Antibody Fv variants against a Reichenbachiella receiver domain

A helix-borne glutamate, its carboxylate open to hydrogen bond donors, stood at the middle of the site on this target, a response regulator receiver domain-containing protein from Reichenbachiella. Beside it lay a valine, a tyrosine and a methionine, with an acidic loop and a short strand nearby. All structures and binding outcomes described here came from calculation, with no laboratory measurement.

Target sequence: MLRKALIVDDEDDIGLMVSRILTKEGLQAEHVNRIAAAKDKVQDGEYQAYLLDLNLPDGTGFDLIPLIRAQSPNARVIVISAHDGVYEMERVAQEKVHTFIKKPFTKSQIIEAIQGLEVQ

Starting Fv: VH: QITLKESGPTLVKPTQTLTLTCTVSGFSITNVLIHWIRQPPGKALEWLGVILNPNWILYNAAFMSRLTITKDNSKNQVVLTMNNMDPVDTATYYCARLPGAITTEAYWGQGTLVTVSS VL: DIQMTQSPSSLSASVGDRVTITCKASQDVSYELAWYQQKPGKAPKLLIYDATSLATGVPDRFSGSGYGTDFTFTISSLQPEDIATYFCQQLYSMPVTFGQGTKLEIK

Predicted starting complex, target first:
Amino acid sequence: MLRKALIVDDEDDIGLMVSRILTKEGLQAEHVNRIAAAKDKVQDGEYQAYLLDLNLPDGTGFDLIPLIRAQSPNARVIVISAHDGVYEMERVAQEKVHTFIKKPFTKSQIIEAIQGLEVQ
Amino acid sequence: QITLKESGPTLVKPTQTLTLTCTVSGFSITNVLIHWIRQPPGKALEWLGVILNPNWILYNAAFMSRLTITKDNSKNQVVLTMNNMDPVDTATYYCARLPGAITTEAYWGQGTLVTVSS
Amino acid sequence: DIQMTQSPSSLSASVGDRVTITCKASQDVSYELAWYQQKPGKAPKLLIYDATSLATGVPDRFSGSGYGTDFTFTISSLQPEDIATYFCQQLYSMPVTFGQGTKLEIK
């Protein structure tokens, strides 16, 4: 059974690029481009990793984290964002985000973020 | 009462390595950003870097080849290491917690003078 | 990196005067801007956070305004104990950056 990841990013080119990186690393990757679509995926599926953009057309990616934790308390949350200010990083700490990756990112940053990820 | 205290003051010769320890009382550093900032005599404050945890450390690009910041949660300490010191690195060094969405206060150490001279 | 350009670099005023210092960011920093007072040999002291909010224990003669790139710090009636250097600081993006400071003196 493949490890599953959900990518939430409103830039479709970024979502596709991250999906390709994760698929090459042996994950099953899915991409949605807004919070509403992400909520449906969180409720309907089980993912070992969630890769979240913070600035989405329908709100902040931080709002997904409580929903993710309710469904999968130990799921790995990775934030990929252009914005890394003190305020955002306080939320990262509060929400126990595993890794923060600032845009633009490298392939190796994505690969490192999913290291040690296990099925179930 | 919240305090941050930098070790020192320190005299360092050119090319030597600086090590500063920030000891924090009054809150746990485990999930808190701790910054290192310096101020050369008579000059502006200069941000060096920040640590949240071993997986998230960010350095000022101008210094990143020489900087290491580490955190010891059990001692509630943050350590700055800066290699290859030069006289232009003479400054007062501060550790700090900066205001954010949750923390509406700033907590700065008293500062420690680091002098780099032969 | 976001540059913070502060103006003026020094200022001389009389007790009771209104003092205004400006800070301009090279990019939008929203409201994530702080103002500090620093006296010789001391660490910076936070006066204003979130561009306009007065920090705990700070006299209300201090105020801040602005959003985005243009920020203003005001002392409504200068007091003798206000002799210091004043800095802005953006917290919007790493690296955190500071204005070069405004040295305030009493005439």

Residues are numbered sequentially along each chain, without an antibody numbering scheme. At the start, heavy-chain CDR-H3 hydrogen bonded to the target's Glu90, while CDR-H2 lay against target Met89, Ala93 and Phe100. The light chain surrounded target Tyr87 and ran its CDR-L3 along target His83 to Val86.

The first design swapped heavy-chain Pro99 to Trp in CDR-H3, where the proline had grazed target Val86 and Tyr87. It was a better predicted binder and became the incumbent, the design on which further swaps were made. The tryptophan only brushed Val86, but heavy-chain Arg97 gained a salt bridge to target Glu90, and heavy-chain Leu33 and Ala101 gained packing. Heavy-chain Ile102 and Thr103 lost backbone hydrogen bonds to Glu90. The benefit probably came indirectly, through a rearranged loop.

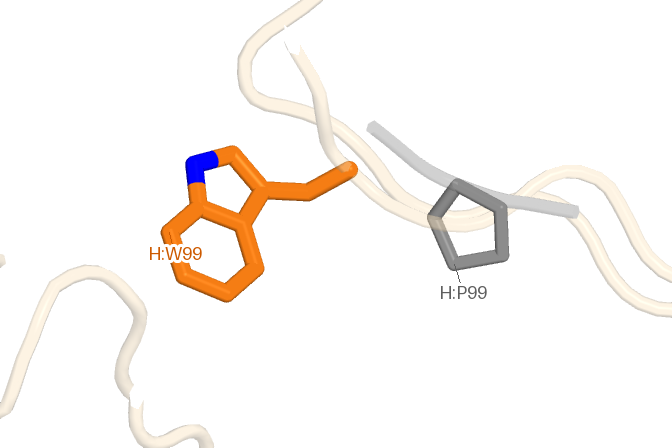
Heavy-chain Pro99 to Trp, with the old side chain gray and the new one orange; target residues, blue in close-ups, are too distant to appear here. Dashes in these pictures mark polar contacts in a single prediction; the text goes by what most predictions agree on, which may be fewer bonds.

Heavy-chain Arg97 to Gln changed the CDR-H3 residue that now paired with target Glu90. The result was a far poorer predicted binder, with no reliable placement on the target. Neutral glutamine cannot form a salt bridge, though the arginine may also have supported the loop's shape.

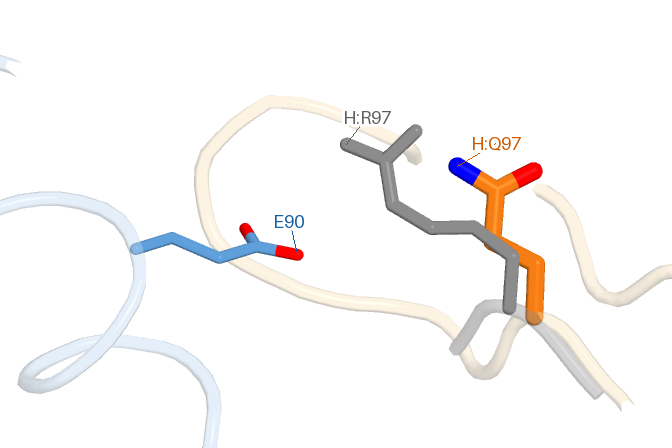
Heavy-chain Arg97 to Gln, with target Glu90.

In CDR-L3, light-chain Tyr92 to Thr replaced a residue that rested on target His83 and shared a backbone hydrogen bond with Gly85. This design was a far poorer predicted binder, and its bound position was uncertain. A short, branched threonine probably could not stand in for the ring against His83.

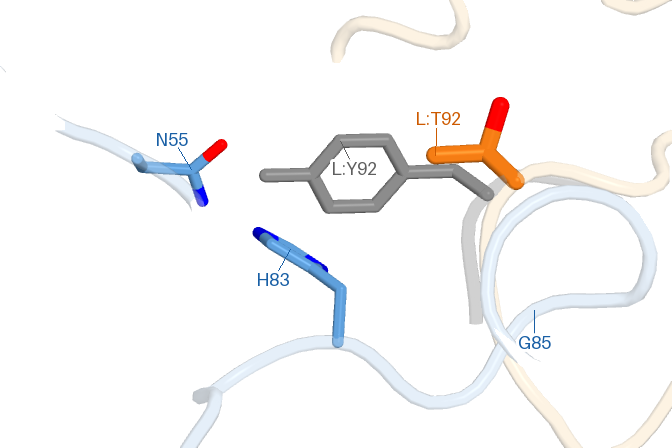
Light-chain Tyr92 to Thr, with target Asn55, His83 and Gly85.

Heavy-chain Gly100 to Leu added a side chain where CDR-H3 skimmed target Val86, Tyr87 and Glu90. It made a far poorer predicted binder, without a dependable complex. The loop may need glycine's small size or its backbone freedom so near the helix.

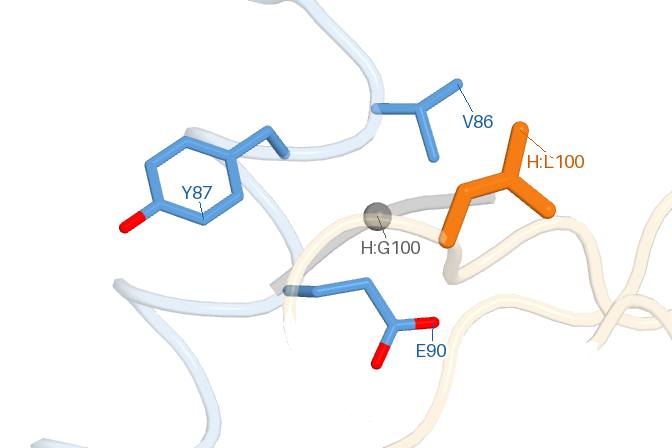
Heavy-chain Gly100 to Leu, with target Val86, Tyr87 and Glu90.

Light-chain Ser93 to Arg altered a CDR-L3 residue in slight contact with target Asp84, Gly85 and Lys102. The design was a far poorer predicted binder and could not be placed with confidence. Although arginine could in principle pair with Asp84, its bulk or repulsion from Lys102 may have prevailed.

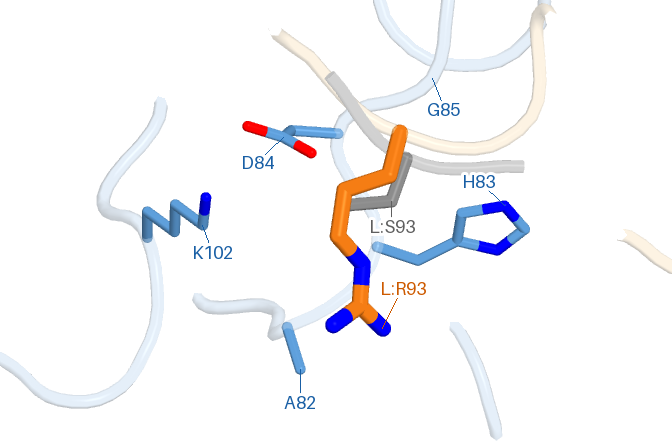
Light-chain Ser93 to Arg, with target Asp84, Gly85 and Lys102.

The next design combined light-chain Glu32 to Tyr and Tyr92 to Leu. Glu32, in CDR-L1, had sat near the like-charged target Glu88, and Tyr92 had met target His83 and Gly85. The pair gave a far poorer predicted binder with no settled binding mode. Losing the ring at 92 again could account for this, but the swaps were not separated.

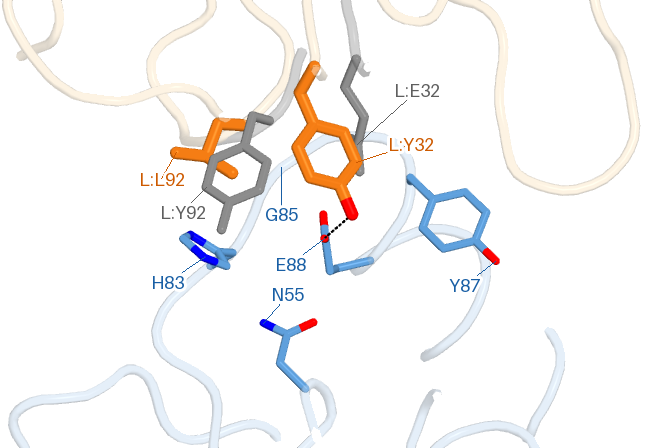
Light-chain Glu32 to Tyr and Tyr92 to Leu, with target His83, Gly85, Tyr87 and Glu88.

Heavy-chain Val32 to Ala, Ala101 to Pro and Ala106 to Ser came with light-chain Glu32 to Lys. Ala101 had packed against target Tyr87, Glu90 and Arg91, its backbone bonding to Glu90. Val32 had grazed Glu90, Ala106 had no lasting contact, and Glu32 lay near target Glu88. This was a far poorer predicted binder, lacking a trustworthy complex. Proline has no amide hydrogen to offer a carboxylate, which makes it a plausible but unproven cause.

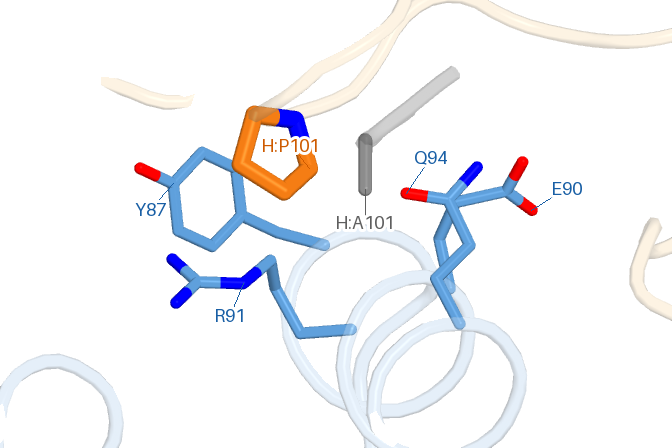
Heavy-chain Ala101 to Pro, with target Tyr87, Glu90, Arg91 and Gln94.

Another design joined heavy-chain Gly100 to Trp and Ala101 to Phe with light-chain Glu32 to Lys and Tyr92 to Asn. The old heavy-chain residues had faced target Tyr87 and Glu90, and the light-chain ones target Glu88 and His83. It proved a far poorer predicted binder, with no convincing fit. The large rings may have crowded the helix, though any of the swaps could have contributed.

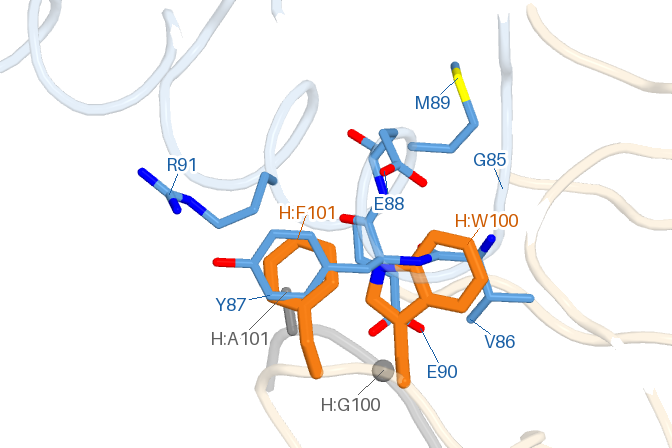
Heavy-chain Gly100 to Trp and Ala101 to Phe, laid onto the incumbent's pose beside target Gly85 to Arg91.

Light-chain Met94 to Tyr changed a CDR-L3 residue that lay against target Asp84 and Val86 and bonded to Asp84 through its backbone. A far poorer predicted binder resulted, its position on the target unresolved. A rigid ring probably could not fit where flexible methionine had.

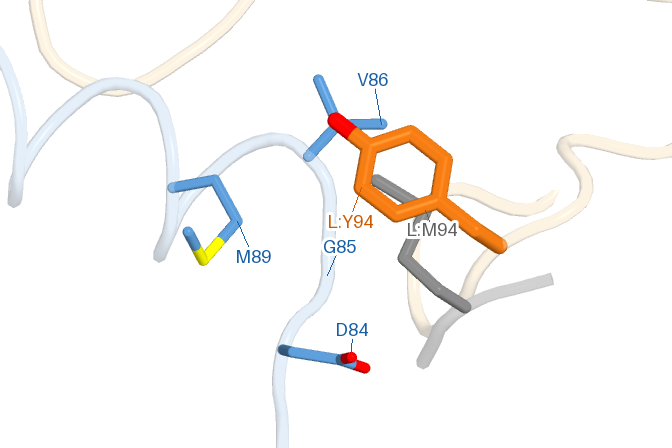
Light-chain Met94 to Tyr, with target Asp84, Gly85, Val86 and Met89.

Heavy-chain Trp56 to Ile was paired with heavy-chain Thr104 to Lys. The CDR-H2 tryptophan had rested on target Met89, while the CDR-H3 threonine made no steady contact. The design was a better predicted binder, and both swaps entered the incumbent. Ile56 met target Thr99, heavy-chain Leu58 took over Met89, and heavy-chain Trp99 and light-chain Tyr31 closed against target Tyr87. The heavy-chain Arg97 salt bridge was among the contacts lost, so it was apparently dispensable here. A smaller residue at 56 may have let CDR-H2 resettle, although Lys104, still without steady contact, could have helped indirectly.

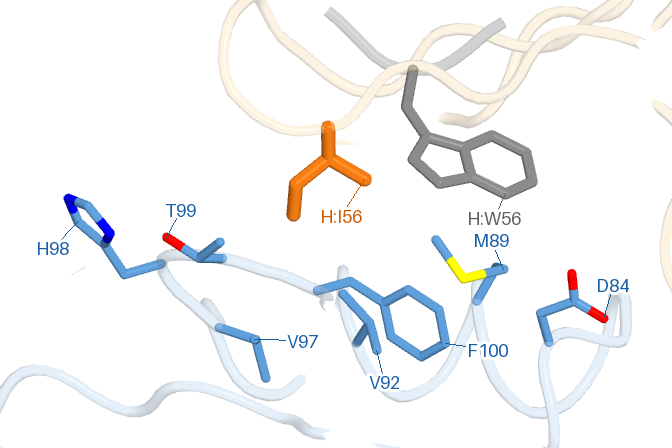
Heavy-chain Trp56 to Ile, with target Met89, Thr99 and Phe100.

Heavy-chain Ile56 to Leu then moved the branch point of the side chain touching target Thr99. It was a poorer predicted binder and was not kept. Leucine lay against target Val92 and Phe100 instead, suggesting that shape and placement mattered here beyond hydrophobicity alone.

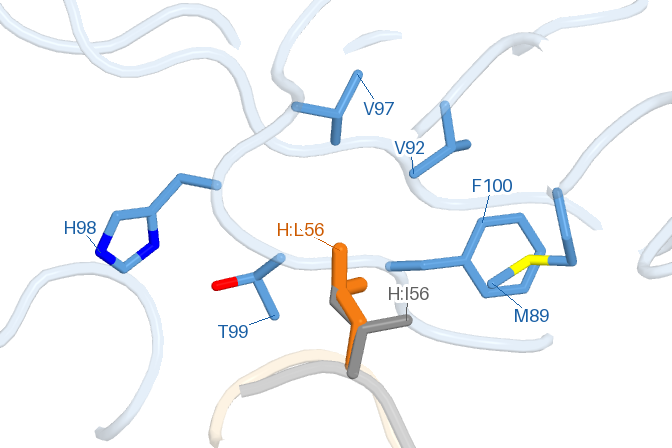
Heavy-chain Ile56 to Leu, with target Val92, Thr99 and Phe100.

Heavy-chain Ile56 to Leu was also tried with light-chain Glu32 to Tyr. Ile56 had touched target Thr99, and Glu32 had lain against target Tyr87, near Glu88. This design was a far poorer predicted binder. Leu56 contacted target Met89, Val92 and Phe100, and Tyr32 met Tyr87, but light-chain Tyr31 lost its hold on that ring. The steeper fall than with leucine alone pointed to Tyr32, whose bulk may have cost more than removing the charge repulsion gained.

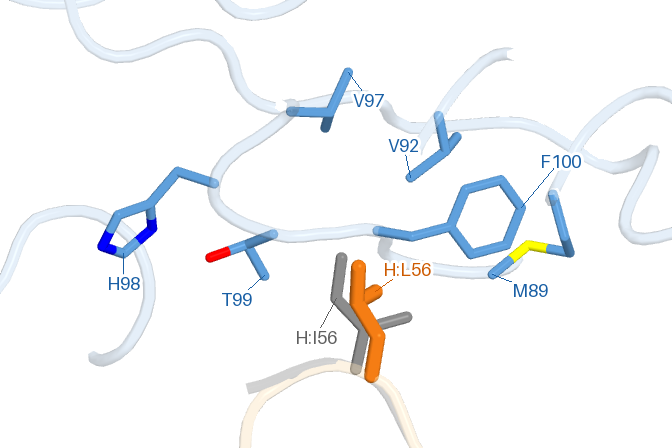
Heavy-chain Ile56 to Leu in the paired design, with target Met89, Val92 and Phe100.

Heavy-chain Leu58 to Arg put a charge at the CDR-H2 position covering target Met89. The outcome was a better predicted binder and a new incumbent. Arginine kept the Met89 contact, formed a salt bridge with target Asp84 and hydrogen bonded to the backbone of target Phe100. Heavy-chain Thr103 gained bonds to target Glu90, while light-chain Ser93 and Met94 gave up theirs to Asp84. Arginine likely suited this spot because its aliphatic stem could cover methionine while its tip reached polar partners.

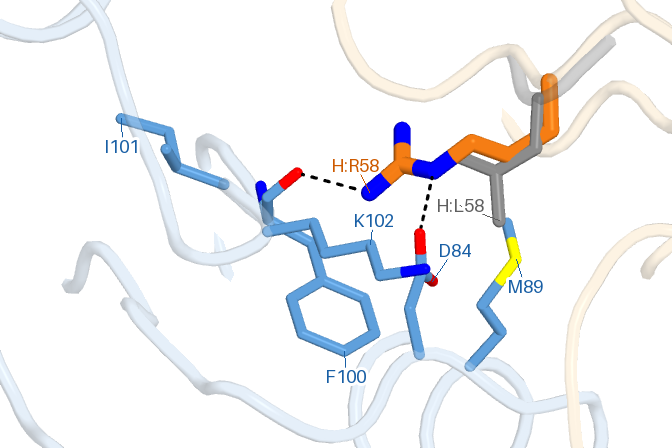
Heavy-chain Leu58 to Arg, with target Asp84, Met89, Phe100 and Lys102.

Heavy-chain Leu33 to Tyr, in CDR-H1, accompanied heavy-chain Ile102 to Asn. Leu33 had touched target Met89 and Glu90, and Ile102 had packed against target Glu90 and Gln94 with a backbone bond to Glu90. The design was a poorer predicted binder, so the incumbent stood. Tyr33 added a hydrogen bond to the Met89 backbone and reached target Ala93, but Asn102 kept only glancing contact, and heavy-chain Ile56 came away from target Thr99 and Phe100. Those losses may have outweighed the gains.

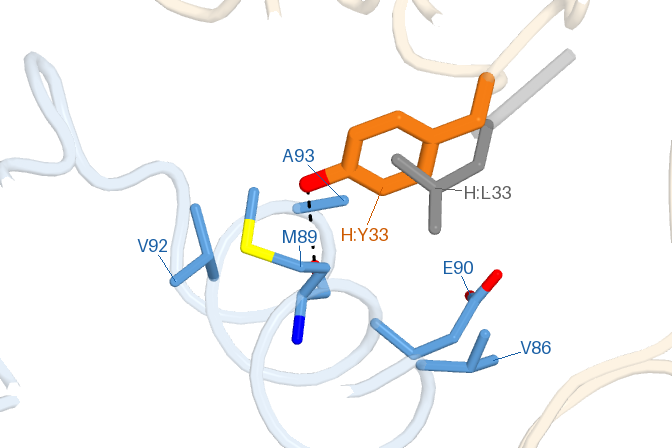
Heavy-chain Leu33 to Tyr, with target Met89, Glu90 and Ala93.

Heavy-chain Ile56 to Asn, Trp99 to Pro and Thr103 to Ile were combined with light-chain Tyr31 to Asn. Ile56 had lain along target His98, Thr99 and Phe100, Thr103 had hydrogen bonded to target Glu90, and both aromatics had contacted target Tyr87. This was a far better predicted binder, and all the swaps were carried forward. Asn56 hydrogen bonded to the backbones of His98 and Phe100 while still touching Thr99. Ile103 kept the backbone bond to Glu90 and packed against it, whereas Pro99 and Asn31 only brushed Tyr87. An amide matching the exposed strand backbone is an attractive explanation, but no swap was isolated. Tryptophan at 99, helpful earlier, was evidently not required in this setting.

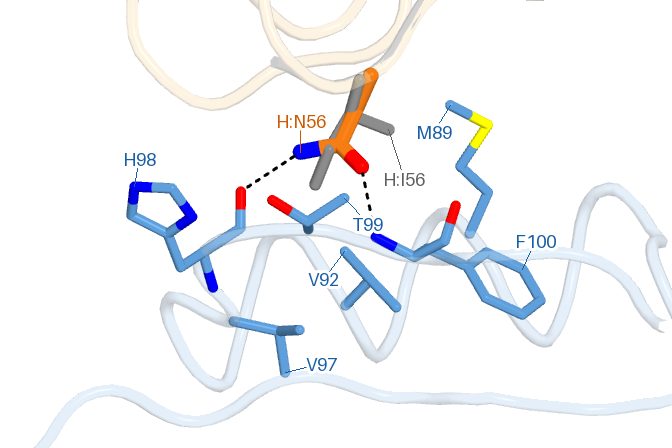
Heavy-chain Ile56 to Asn, with target His98, Thr99 and Phe100.

A further design made the heavy-chain swaps Asn55 to Phe, Arg58 to Ala, Ile102 to Thr and Ile103 to Val. Asn55 had touched target His98, Arg58 had spanned target Asp84, Met89 and Phe100, and both isoleucines had held target Glu90. It was a poorer predicted binder and was set aside. Phe55 stayed on His98, and Thr102 kept its backbone bond to Glu90 while trading packing for a hydrogen bond to target Gln94. Ala58 had no steady contact, and Val103 scarcely reached Glu90. The shortened side chains probably shared the blame.

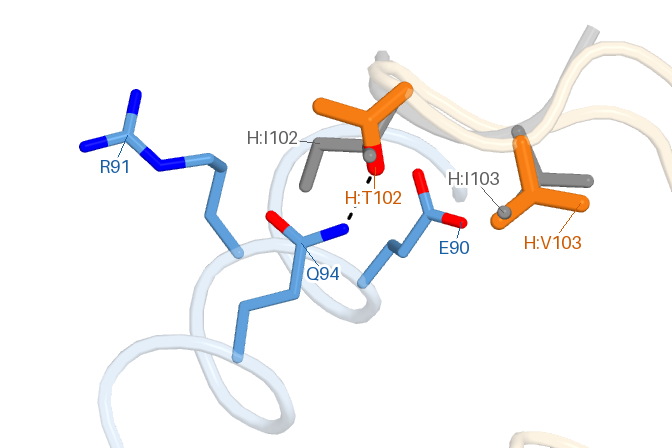
Heavy-chain Ile102 to Thr and Ile103 to Val, with target Glu90, Arg91 and Gln94.

The best design overall was the incumbent carrying heavy-chain Asn56, a far better predicted binder than the start, with a confidently modelled interface. Its net changes were heavy-chain Trp56 to Asn, Leu58 to Arg, Thr103 to Ile and Thr104 to Lys, and light-chain Tyr31 to Asn.

Final Fv: VH: QITLKESGPTLVKPTQTLTLTCTVSGFSITNVLIHWIRQPPGKALEWLGVILNPNNIRYNAAFMSRLTITKDNSKNQVVLTMNNMDPVDTATYYCARLPGAIIKEAYWGQGTLVTVSS VL: DIQMTQSPSSLSASVGDRVTITCKASQDVSNELAWYQQKPGKAPKLLIYDATSLATGVPDRFSGSGYGTDFTFTISSLQPEDIATYFCQQLYSMPVTFGQGTKLEIK

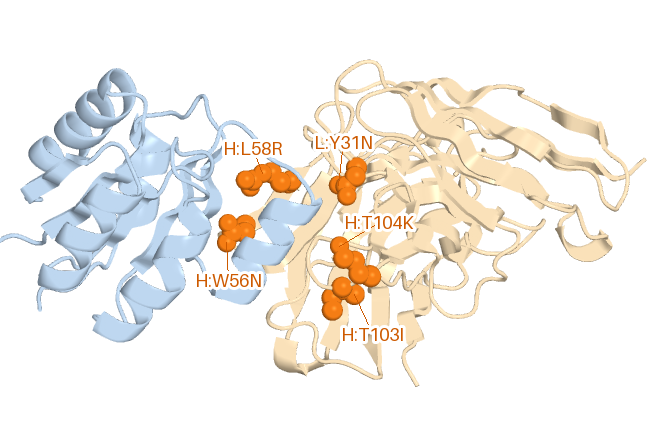
The whole final complex, with the target pale blue, the binder pale orange and side chains that differ from the start as orange spheres.

At the target's Glu90, the predictions favored backbone hydrogen bonds from heavy-chain 101 to 103, with small Gly100 and Ala101 leading into isoleucines at 102 and 103, and Arg97 and Leu33 retained. In CDR-H2 they favored polar side chains with specific partners: heavy-chain Arg58 across target Asp84, Met89 and Phe100, supported by a single swap, and heavy-chain Asn56 on the backbone of target His98 and Phe100, supported only in combination. On the light chain they favored keeping aromatic Tyr92 on target His83, a small Ser93, and Leu91 and flexible Met94 on target Val86, with light-chain Glu32 and Asp50 beside target Tyr87.

The predictions disfavored bulk at heavy-chain 100, leucine at heavy-chain 56, arginine at light-chain 93, tyrosine at light-chain 94 and loss of the ring at light-chain 92. Proline or phenylalanine at heavy-chain 101 and polar residues at 102 appeared only in poorer combinations. So did every replacement of light-chain Glu32, despite its nearness to the target's Glu88.